Target, disulfide bond formation protein DsbA from an unclassified Streptomyces: MSDSSSAHAPVPVLDVWCELQCPDCRTALDDLRALRARYGDRLELRLRHFPLEKHPHSFAAAQAAEEAAEQGQGWPYVEAVLGRVERLAREGEPVLIEVARELGLDDEEFDTALIDGRHILIVDADHAEGKAIGVTGTPTYVVGGELLDGGKSQEGLRERIEEIVDRLLAEAGQGS

Starting minibinder: SEEAERALEALLEEAVAVAAKIDDPKELPKALRKLISEFFERHPGIVPEDVQAARPDREEAMRELRKKKRAERARRQ

Predicted starting complex, target first:
């Protein structure tokens, strides 16, 4: 009741199940930048971890992204690592560390976070939720209750996301 | 949700027990990952929001568990 009468009414949320060894997730960031430019604060973008067992550095990269986010550099870290996706696949952890240092993260805290397990629970919680709602690959988008699998094709997905977001925003403007 | 809170509390107790047995810092994250992965297989209804709502920051919780461990060790001496 009180939240429906507020000027701070909740905005639509776009969840993106993603992992940092995935080249298709690099493309997803381009679409997310376009969506952010179009909607600004009227759309919330959330990255959900979905590390893939076939990608041996996927889990470590998810933990690294959570530590970077805790240090206030979450999205810059994700974007920089995805920009190096082929190197991550070949070289592994050195790429994760290189990006952390380029962004000026606390080196000792970052390096410790990769080995002390502090982020395992939230990464595994995201992964388990993704599986439960039907995520089978990355990237997968969820908005307005609709799941859109970008792992097979990203053609037309941004336009479909925009259709859903525009509808949700129009519905909120009509007062429920 | 009470069942989610109870299950997460039990998981934390298991994680403390695992951490107490492992001196090698390279082996600790492997053991914790196995434990947590198996937990979510048994509890597919527990979601990330439950994790965030039911527990303080994981770093804070680990500090609390280390403090409790130190106190238990002192009582045995």
């Amino acid at each position: 009741m009180s939240d429906s009468s507020s000027a701070h009414a909740p905005v639509p949320v776009l969840d993106v199940w993603c992992e940092l060894q995935c080249p298709d997730c690099r493309t997803a960031l381009d679409d997310l930048r376009a969506l952010r430019a179009r909607y600004g604060d009227r759309l919330e973008l959330r990255l959900r971890h979905f590390p893939l067992e076939k990608h041996p550095h996927s889990f470590a990269a998810a933990q690294a992204a959570e530590e970077a986010a805790e240090q206030g550099q979450g999205w810059p870290y994700v974007e920089a690592v995805l920009g190096r996706v082929e190197r991550l696949a070949r070289e592994g952890e050195p790429v994760l560390i290189e990006v952390a240092r380029e962004l000026g993260l606390d080196d000792e805290e970052f390096d410790t976070a990769l080995i002390d397990g502090r982020h395992i629970l939230i990464v595994d919680a995201d992964h388990a939720e993704g599986k439960a709602i039907g995520v089978t690959g990355t990237p997968t988008y969820v908005v307005g209750g609709e799941l859109l699998d970008g792992g097979k094709s990203q053609e037309g997905l941004r336009e479909r996301i925009e259709e859903i977001v525009d509808r949700l925003l129009a519905e909120a403007g009509q007062g429920s | 949700s009470e069942e989610a809170e109870r299950a997460l509390e039990a998981l934390l107790e298991e994680a403390v027990a695992v951490a107490a047995k492992i001196d090698d810092p390279k082996e600790l994250p492997k053991a914790l990952r196995k434990l947590i992965s198996e937990f979510f297989e048994r509890h597919p209804g527990i979601v990330p929001e439950d994790v965030q709502a039911a527990r303080p920051d994981r770093e804070e919780a680990m500090r609390e568990l280390r403090k409790k461990k130190r106190a238990e060790r002192a009582r045995r001496q």

All structures and binding effects here were computed, and only experiments could confirm them.

## Mutant 1

Val51→Tyr ranked far lower than the starting design, which remained the current lead. Valine, in binder helix 3, had rested against target Leu121. The mutant could not be placed reliably, suggesting too little room for a ring.

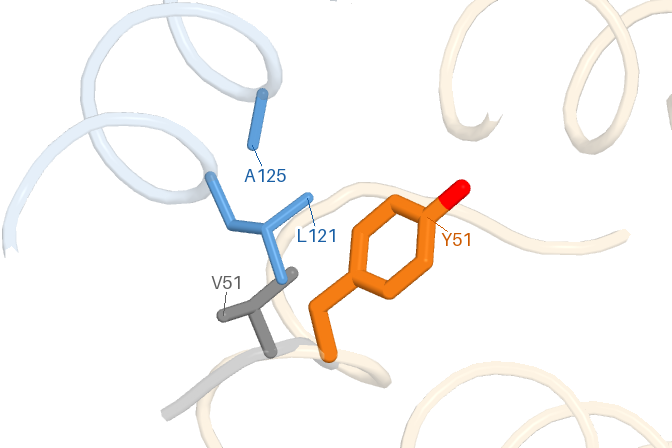
Val51→Tyr near target Leu121 and Ala125, with the old side chain gray, the new one orange and target residues blue. Throughout, dashed lines are the polar contacts of just the one model drawn; a bond that most other predictions lack is treated as absent in the text.

## Mutant 2

With Val51→Trp, computed binding went down sharply. The binding mode again became uncertain, consistent with bulky aromatics crowding the space beside target Leu121.

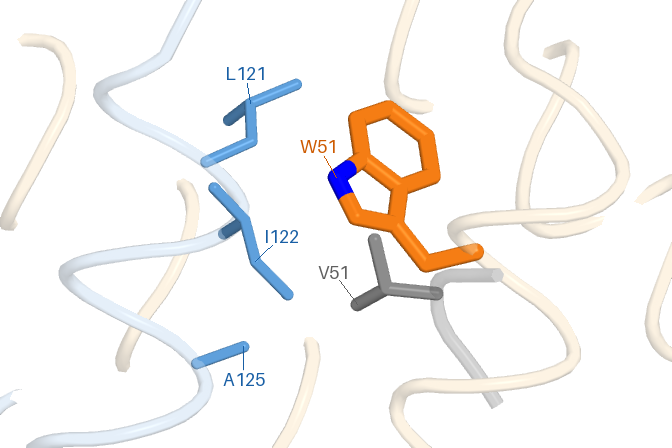
Val51→Trp near target Leu121, Ile122 and Ala125.

## Mutant 3

Predicted affinity was lower for Arg33→Leu, in helix 2. Arginine had lain against target Phe59 and Ile120, whereas leucine gave no dependable complex. Hydrophobicity alone apparently could not replace arginine's long reach or charged tip.

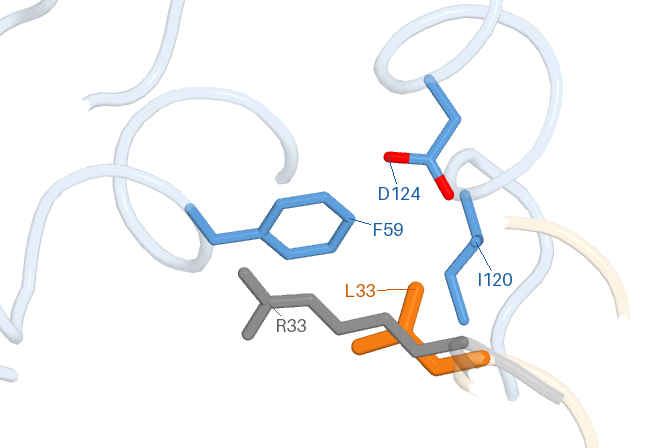
Arg33→Leu overlaid on the earlier pose, with target Phe59, Ile120 and Asp124.

## Mutant 4

Val51→Arg was inferior by the score. Valine's contact with target Leu121 gave way to an unresolved arrangement. Arginine, though flexible, was probably too long and polar for this spot.

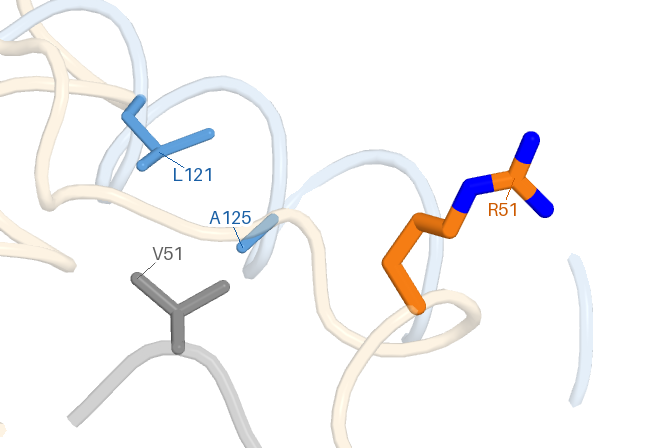
Val51→Arg overlaid on the earlier pose, with target Leu121 and Ala125.

## Mutant 5

Pro29→Gln, in helix 2, ranked far higher and became the current lead. Proline had only grazed target Ile115 and Ile120. Glutamine packed against Ile120 and hydrogen-bonded to the target's Gln63 and Leu114 backbone. These bonds, which proline's side chain cannot make, likely explained the gain, and removing proline may also have steadied the helix.

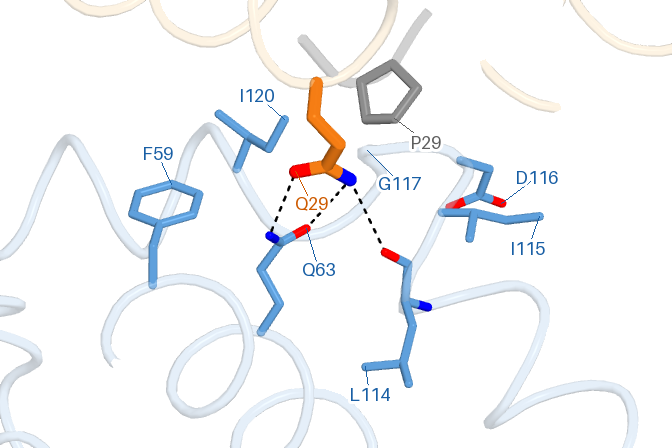
Pro29→Gln with target Gln63, Leu114, Ile115 and Ile120.

## Mutant 6

Pro48→Tyr, in helix 3, left computed binding about unchanged and was not kept. Proline had contacted target Arg48, Ala125, Asp126 and Glu129. Tyrosine lay against target Arg46 and Arg48 and made a backbone hydrogen bond with Glu129. Losses elsewhere perhaps offset this, including binder Glu49's salt bridge to target Arg48 and binder Val51's contact with target Leu121.

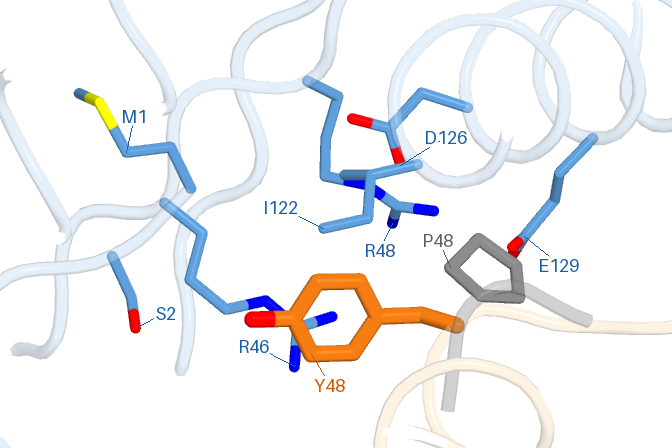
Pro48→Tyr with target Arg46, Arg48, Asp126 and Glu129.

## Mutant 7

Arg66→Gly, in helix 3, lowered predicted affinity. It removed a positive charge near target Arg118, but glycine made no lasting contact, and binder Phe40 and Met62 lost target Ala128 and Asp116, respectively. Glycine may have loosened the helix, outweighing a new salt bridge from binder Arg55 to target Glu66.

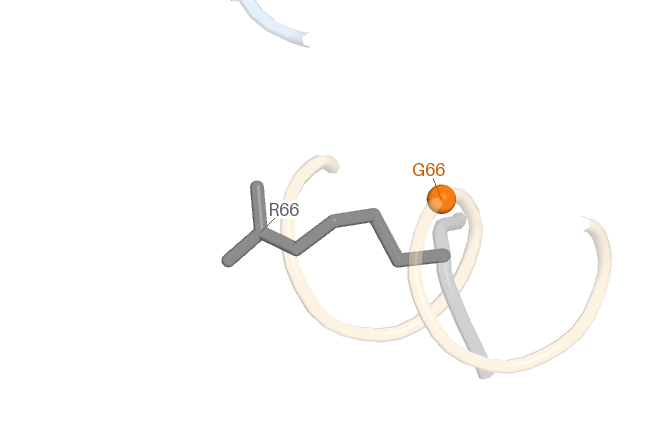
Arg66→Gly, with the old binder overlaid on the new pose and no target residue near enough to draw.

## Mutant 8

Together, Leu32→Gln, Phe40→Ile and Gln52→Asn ranked far below the current lead. Binder positions 32 and 52 went from packing against target Ile120 and Ile122, respectively, to merely brushing them. Binder Ile40 kept target Leu121, Asp124 and Ala125 but missed Ala128. Thinner nonpolar packing was a plausible cause, though no substitution was isolated.

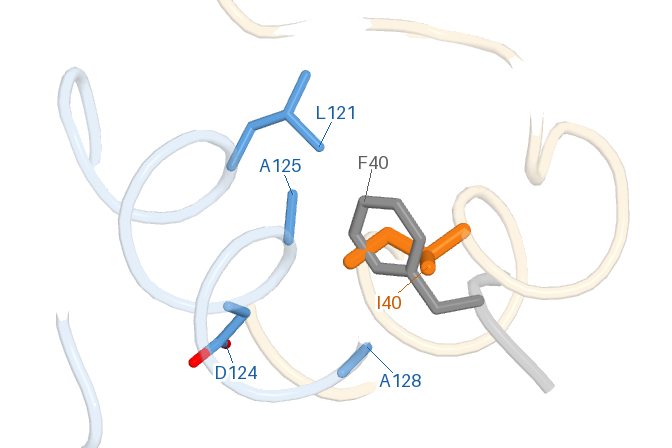
Phe40→Ile with target Leu121, Asp124, Ala125 and Ala128.

## Mutant 9

Computed binding went far down with Arg33→Tyr. The binder sat differently, and tyrosine skimmed target Asp124, His127 and Lys131 instead of covering Phe59 and Ile120. A rigid ring seemingly could not follow arginine's path.

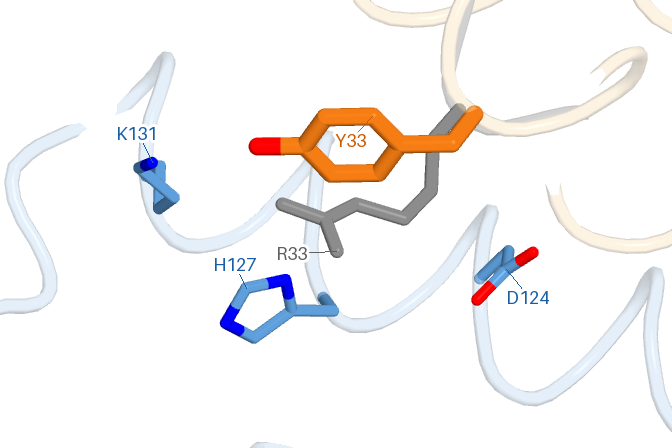
Arg33→Tyr near target Asp124, His127 and Lys131, with the old binder overlaid on the new pose.

## Mutant 10

The combination of Ile36→Leu, Phe40→Arg and Pro48→Arg was far inferior by the score. Binder Leu36 kept target Ile120 and Leu121 but lost Asp124, while binder Arg40 traded packing on Leu121 and Ala125 for a salt bridge to Asp124. The binder's new Arg48 paired with target Glu66 and Asp126 but approached the target's own Arg48. The added salt bridges apparently could not repay that repulsion and the lost packing.

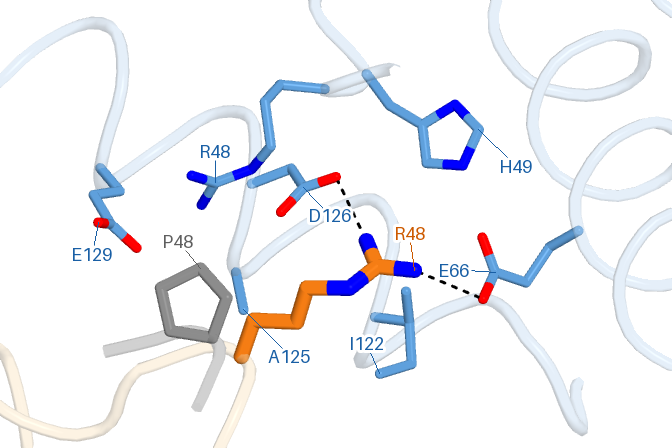
Pro48→Arg with target Arg48, Glu66, Ile122 and Asp126.

## Mutant 11

Arg33→Ile gave much lower predicted affinity. No trustworthy arrangement replaced arginine's contacts with target Phe59 and Ile120. As with leucine, a shorter, uncharged side chain seemed a poor substitute.

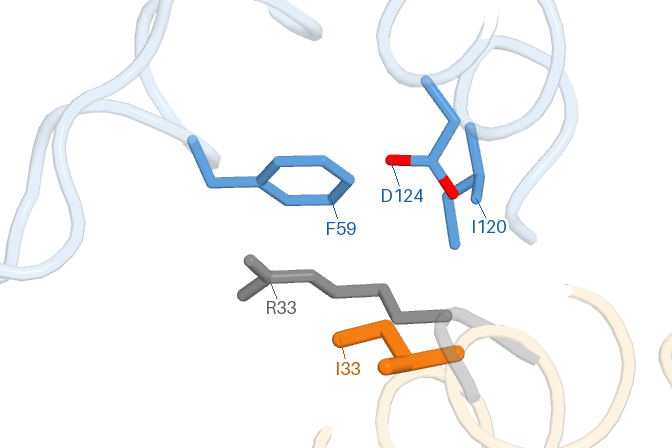
Arg33→Ile with target Phe59, Ile120 and Asp124.

## Mutant 12

With Glu5→Arg, Pro48→Tyr and Arg55→Lys, computed binding went up, and all three were carried into the current lead. Position 5, in helix 1, had no persistent target contact before or after, and binder Lys55 preserved the salt bridge to target Glu70. Binder Tyr48 again engaged target Arg46, Arg48 and Glu129. Since tyrosine alone had been neutral, the gain presumably involved at least one other substitution, but the contacts did not explain it.

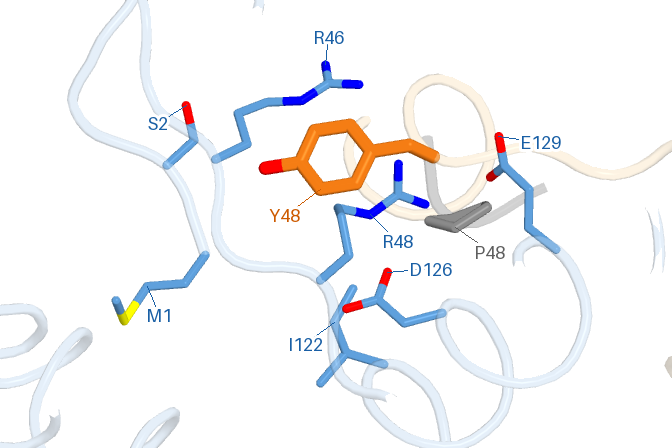
Pro48→Tyr beside target Arg46, Arg48 and Glu129.

## Mutant 13

A mutant carrying Phe40→Trp, Pro44→Ala and Arg66→Leu ranked far lower. Binder Phe40 had covered target Leu121, Asp124, Ala125 and Ala128. The binder's loop residue Pro44 had grazed target Ala132, and its Arg66 had sat near target Arg118. With no reliable complex to inspect, an oversized ring or a slacker loop remained only guesses.

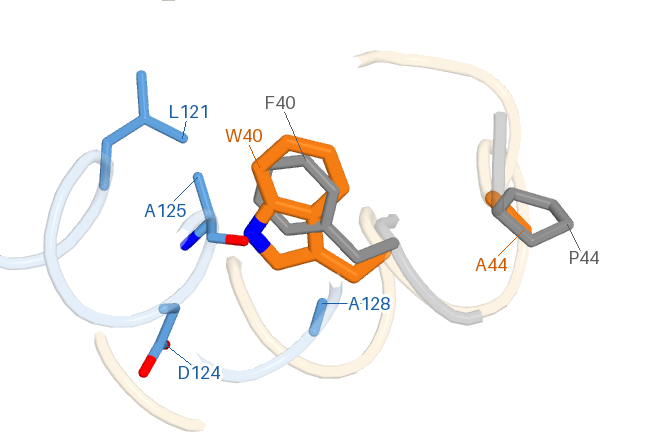
Phe40→Trp and Pro44→Ala with target Leu121, Asp124, Ala125 and Ala128.

## Mutant 14

Predicted affinity was much lower after Arg33→Phe, Ile36→Arg and Ser37→Phe, all in helix 2. No convincing placement emerged. Serine had hardly met target Asp124, but isoleucine had packed against Ile120, Leu121 and Asp124. Putting a charge on that largely nonpolar patch may have compounded the loss of binder Arg33.

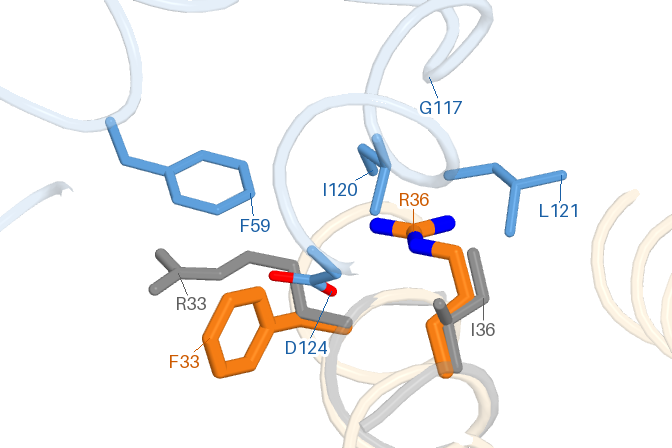
Ile36→Arg and Arg33→Phe overlaid on the earlier pose, with target Phe59, Ile120, Leu121 and Asp124.

## Mutant 15

Leu8→Asp, in helix 1, sent computed binding steeply down. Leucine had touched target Leu121, whereas aspartate held no target contact, and binder Gln29 lost a hydrogen bond to the target's Ile115 backbone. A carboxylate is costly to bury and may also have disturbed packing between the binder's helices.

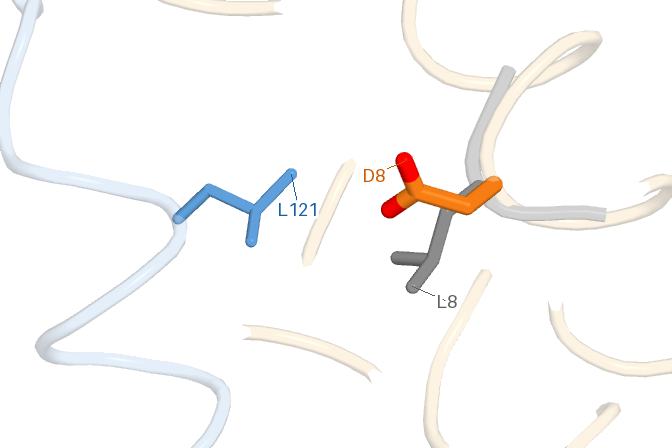
Leu8→Asp with target Leu121.

## Mutant 16

Leu32→Ser, in helix 2, proved far inferior by the score. The binder shifted, exchanging leucine's packing on target Ile120 for a serine hydrogen bond to Asp124. Like the mutant containing Gln32, this suggested a need for nonpolar bulk here.

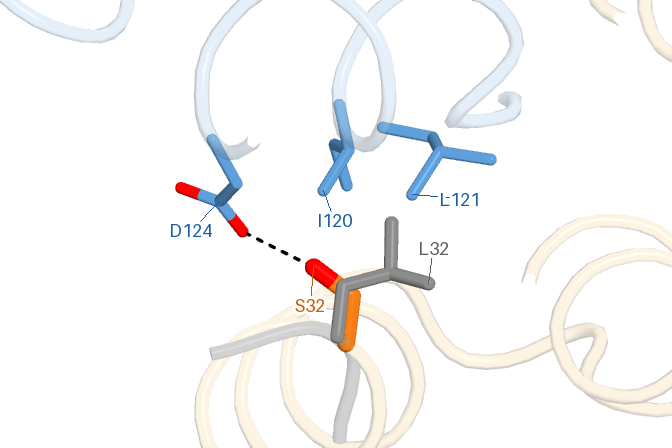
Leu32→Ser near target Ile120, Leu121 and Asp124, with the old binder overlaid on the new pose.

## Mutant 17

Arg58→Phe, in helix 3, had higher predicted affinity and became the current lead. Phenylalanine kept the contact with target Leu121 and added Arg118. Binder Val51 regained target Leu121, and binder Lys55 gained a salt bridge to target Glu66. A neutral ring probably suited a site between a leucine and an arginine better than another positive charge did.

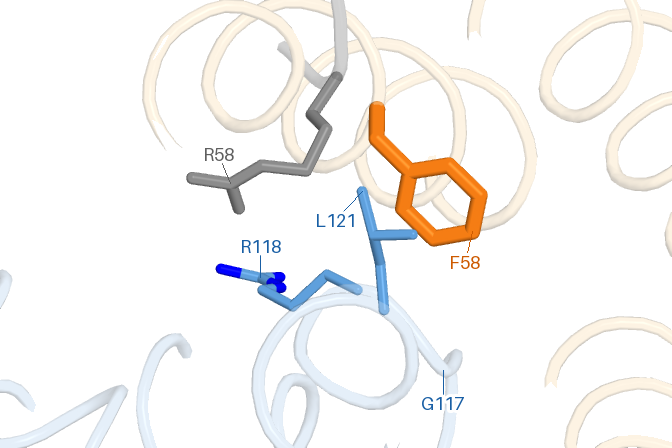
Arg58→Phe with target Gly117, Arg118 and Leu121.

## Mutant 18

Combining Arg33→Lys, Glu49→Asp and Phe58→Asp drove computed binding far down. Lysine retained target Phe59 and Ile120, and position 49 lost only a faint contact with target Arg46. Binder Asp58 lost target Leu121 and scarcely reached Arg118. Removing the ring was the likeliest cause, although it was not tested separately.

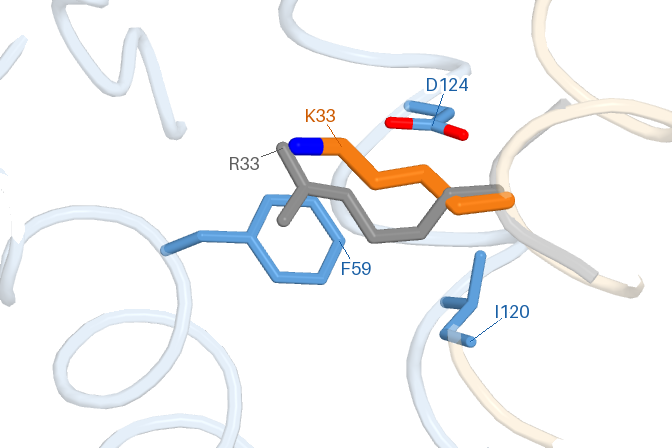
Arg33→Lys with target Phe59, Ile120 and Asp124.

## Design and target preferences

Mutant 17 was best overall and ranked far higher than the start, carrying Glu5→Arg, Pro29→Gln, Pro48→Tyr, Arg55→Lys and Arg58→Phe.

Its sequence: SEEARRALEALLEEAVAVAAKIDDPKELQKALRKLISEFFERHPGIVYEDVQAAKPDFEEAMRELRKKKRAERARRQ

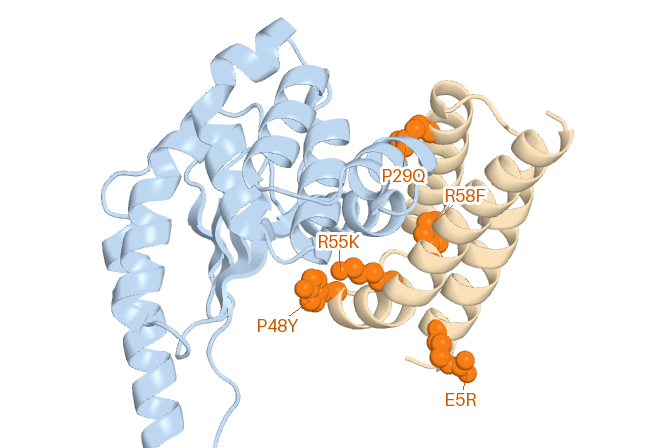
The final complex, with the target pale blue, the binder pale orange and side chains differing from the start as orange spheres.

The predictions favored nonpolar cover over target Ile120 and Leu121, supplied by binder Leu32, Ile36 and Phe40 in helix 2 and by a compact Val51 and aromatic Phe58 in helix 3, with Leu8 retained in helix 1. Around this patch, they favored binder Gln29 for hydrogen bonds to target Gln63 and the Leu114 and Ile115 backbone, a long Arg33 across target Phe59 and Ile120, and a positive residue at 55 facing target Glu66 and Glu70. Binder position 48 accepted proline or tyrosine.

The substitutions to avoid, by these predictions, were large side chains at binder position 51, branched or aromatic ones at 33, glycine at 66, and polar or charged replacements for the hydrophobic contacts, even where those offered a new hydrogen bond or salt bridge.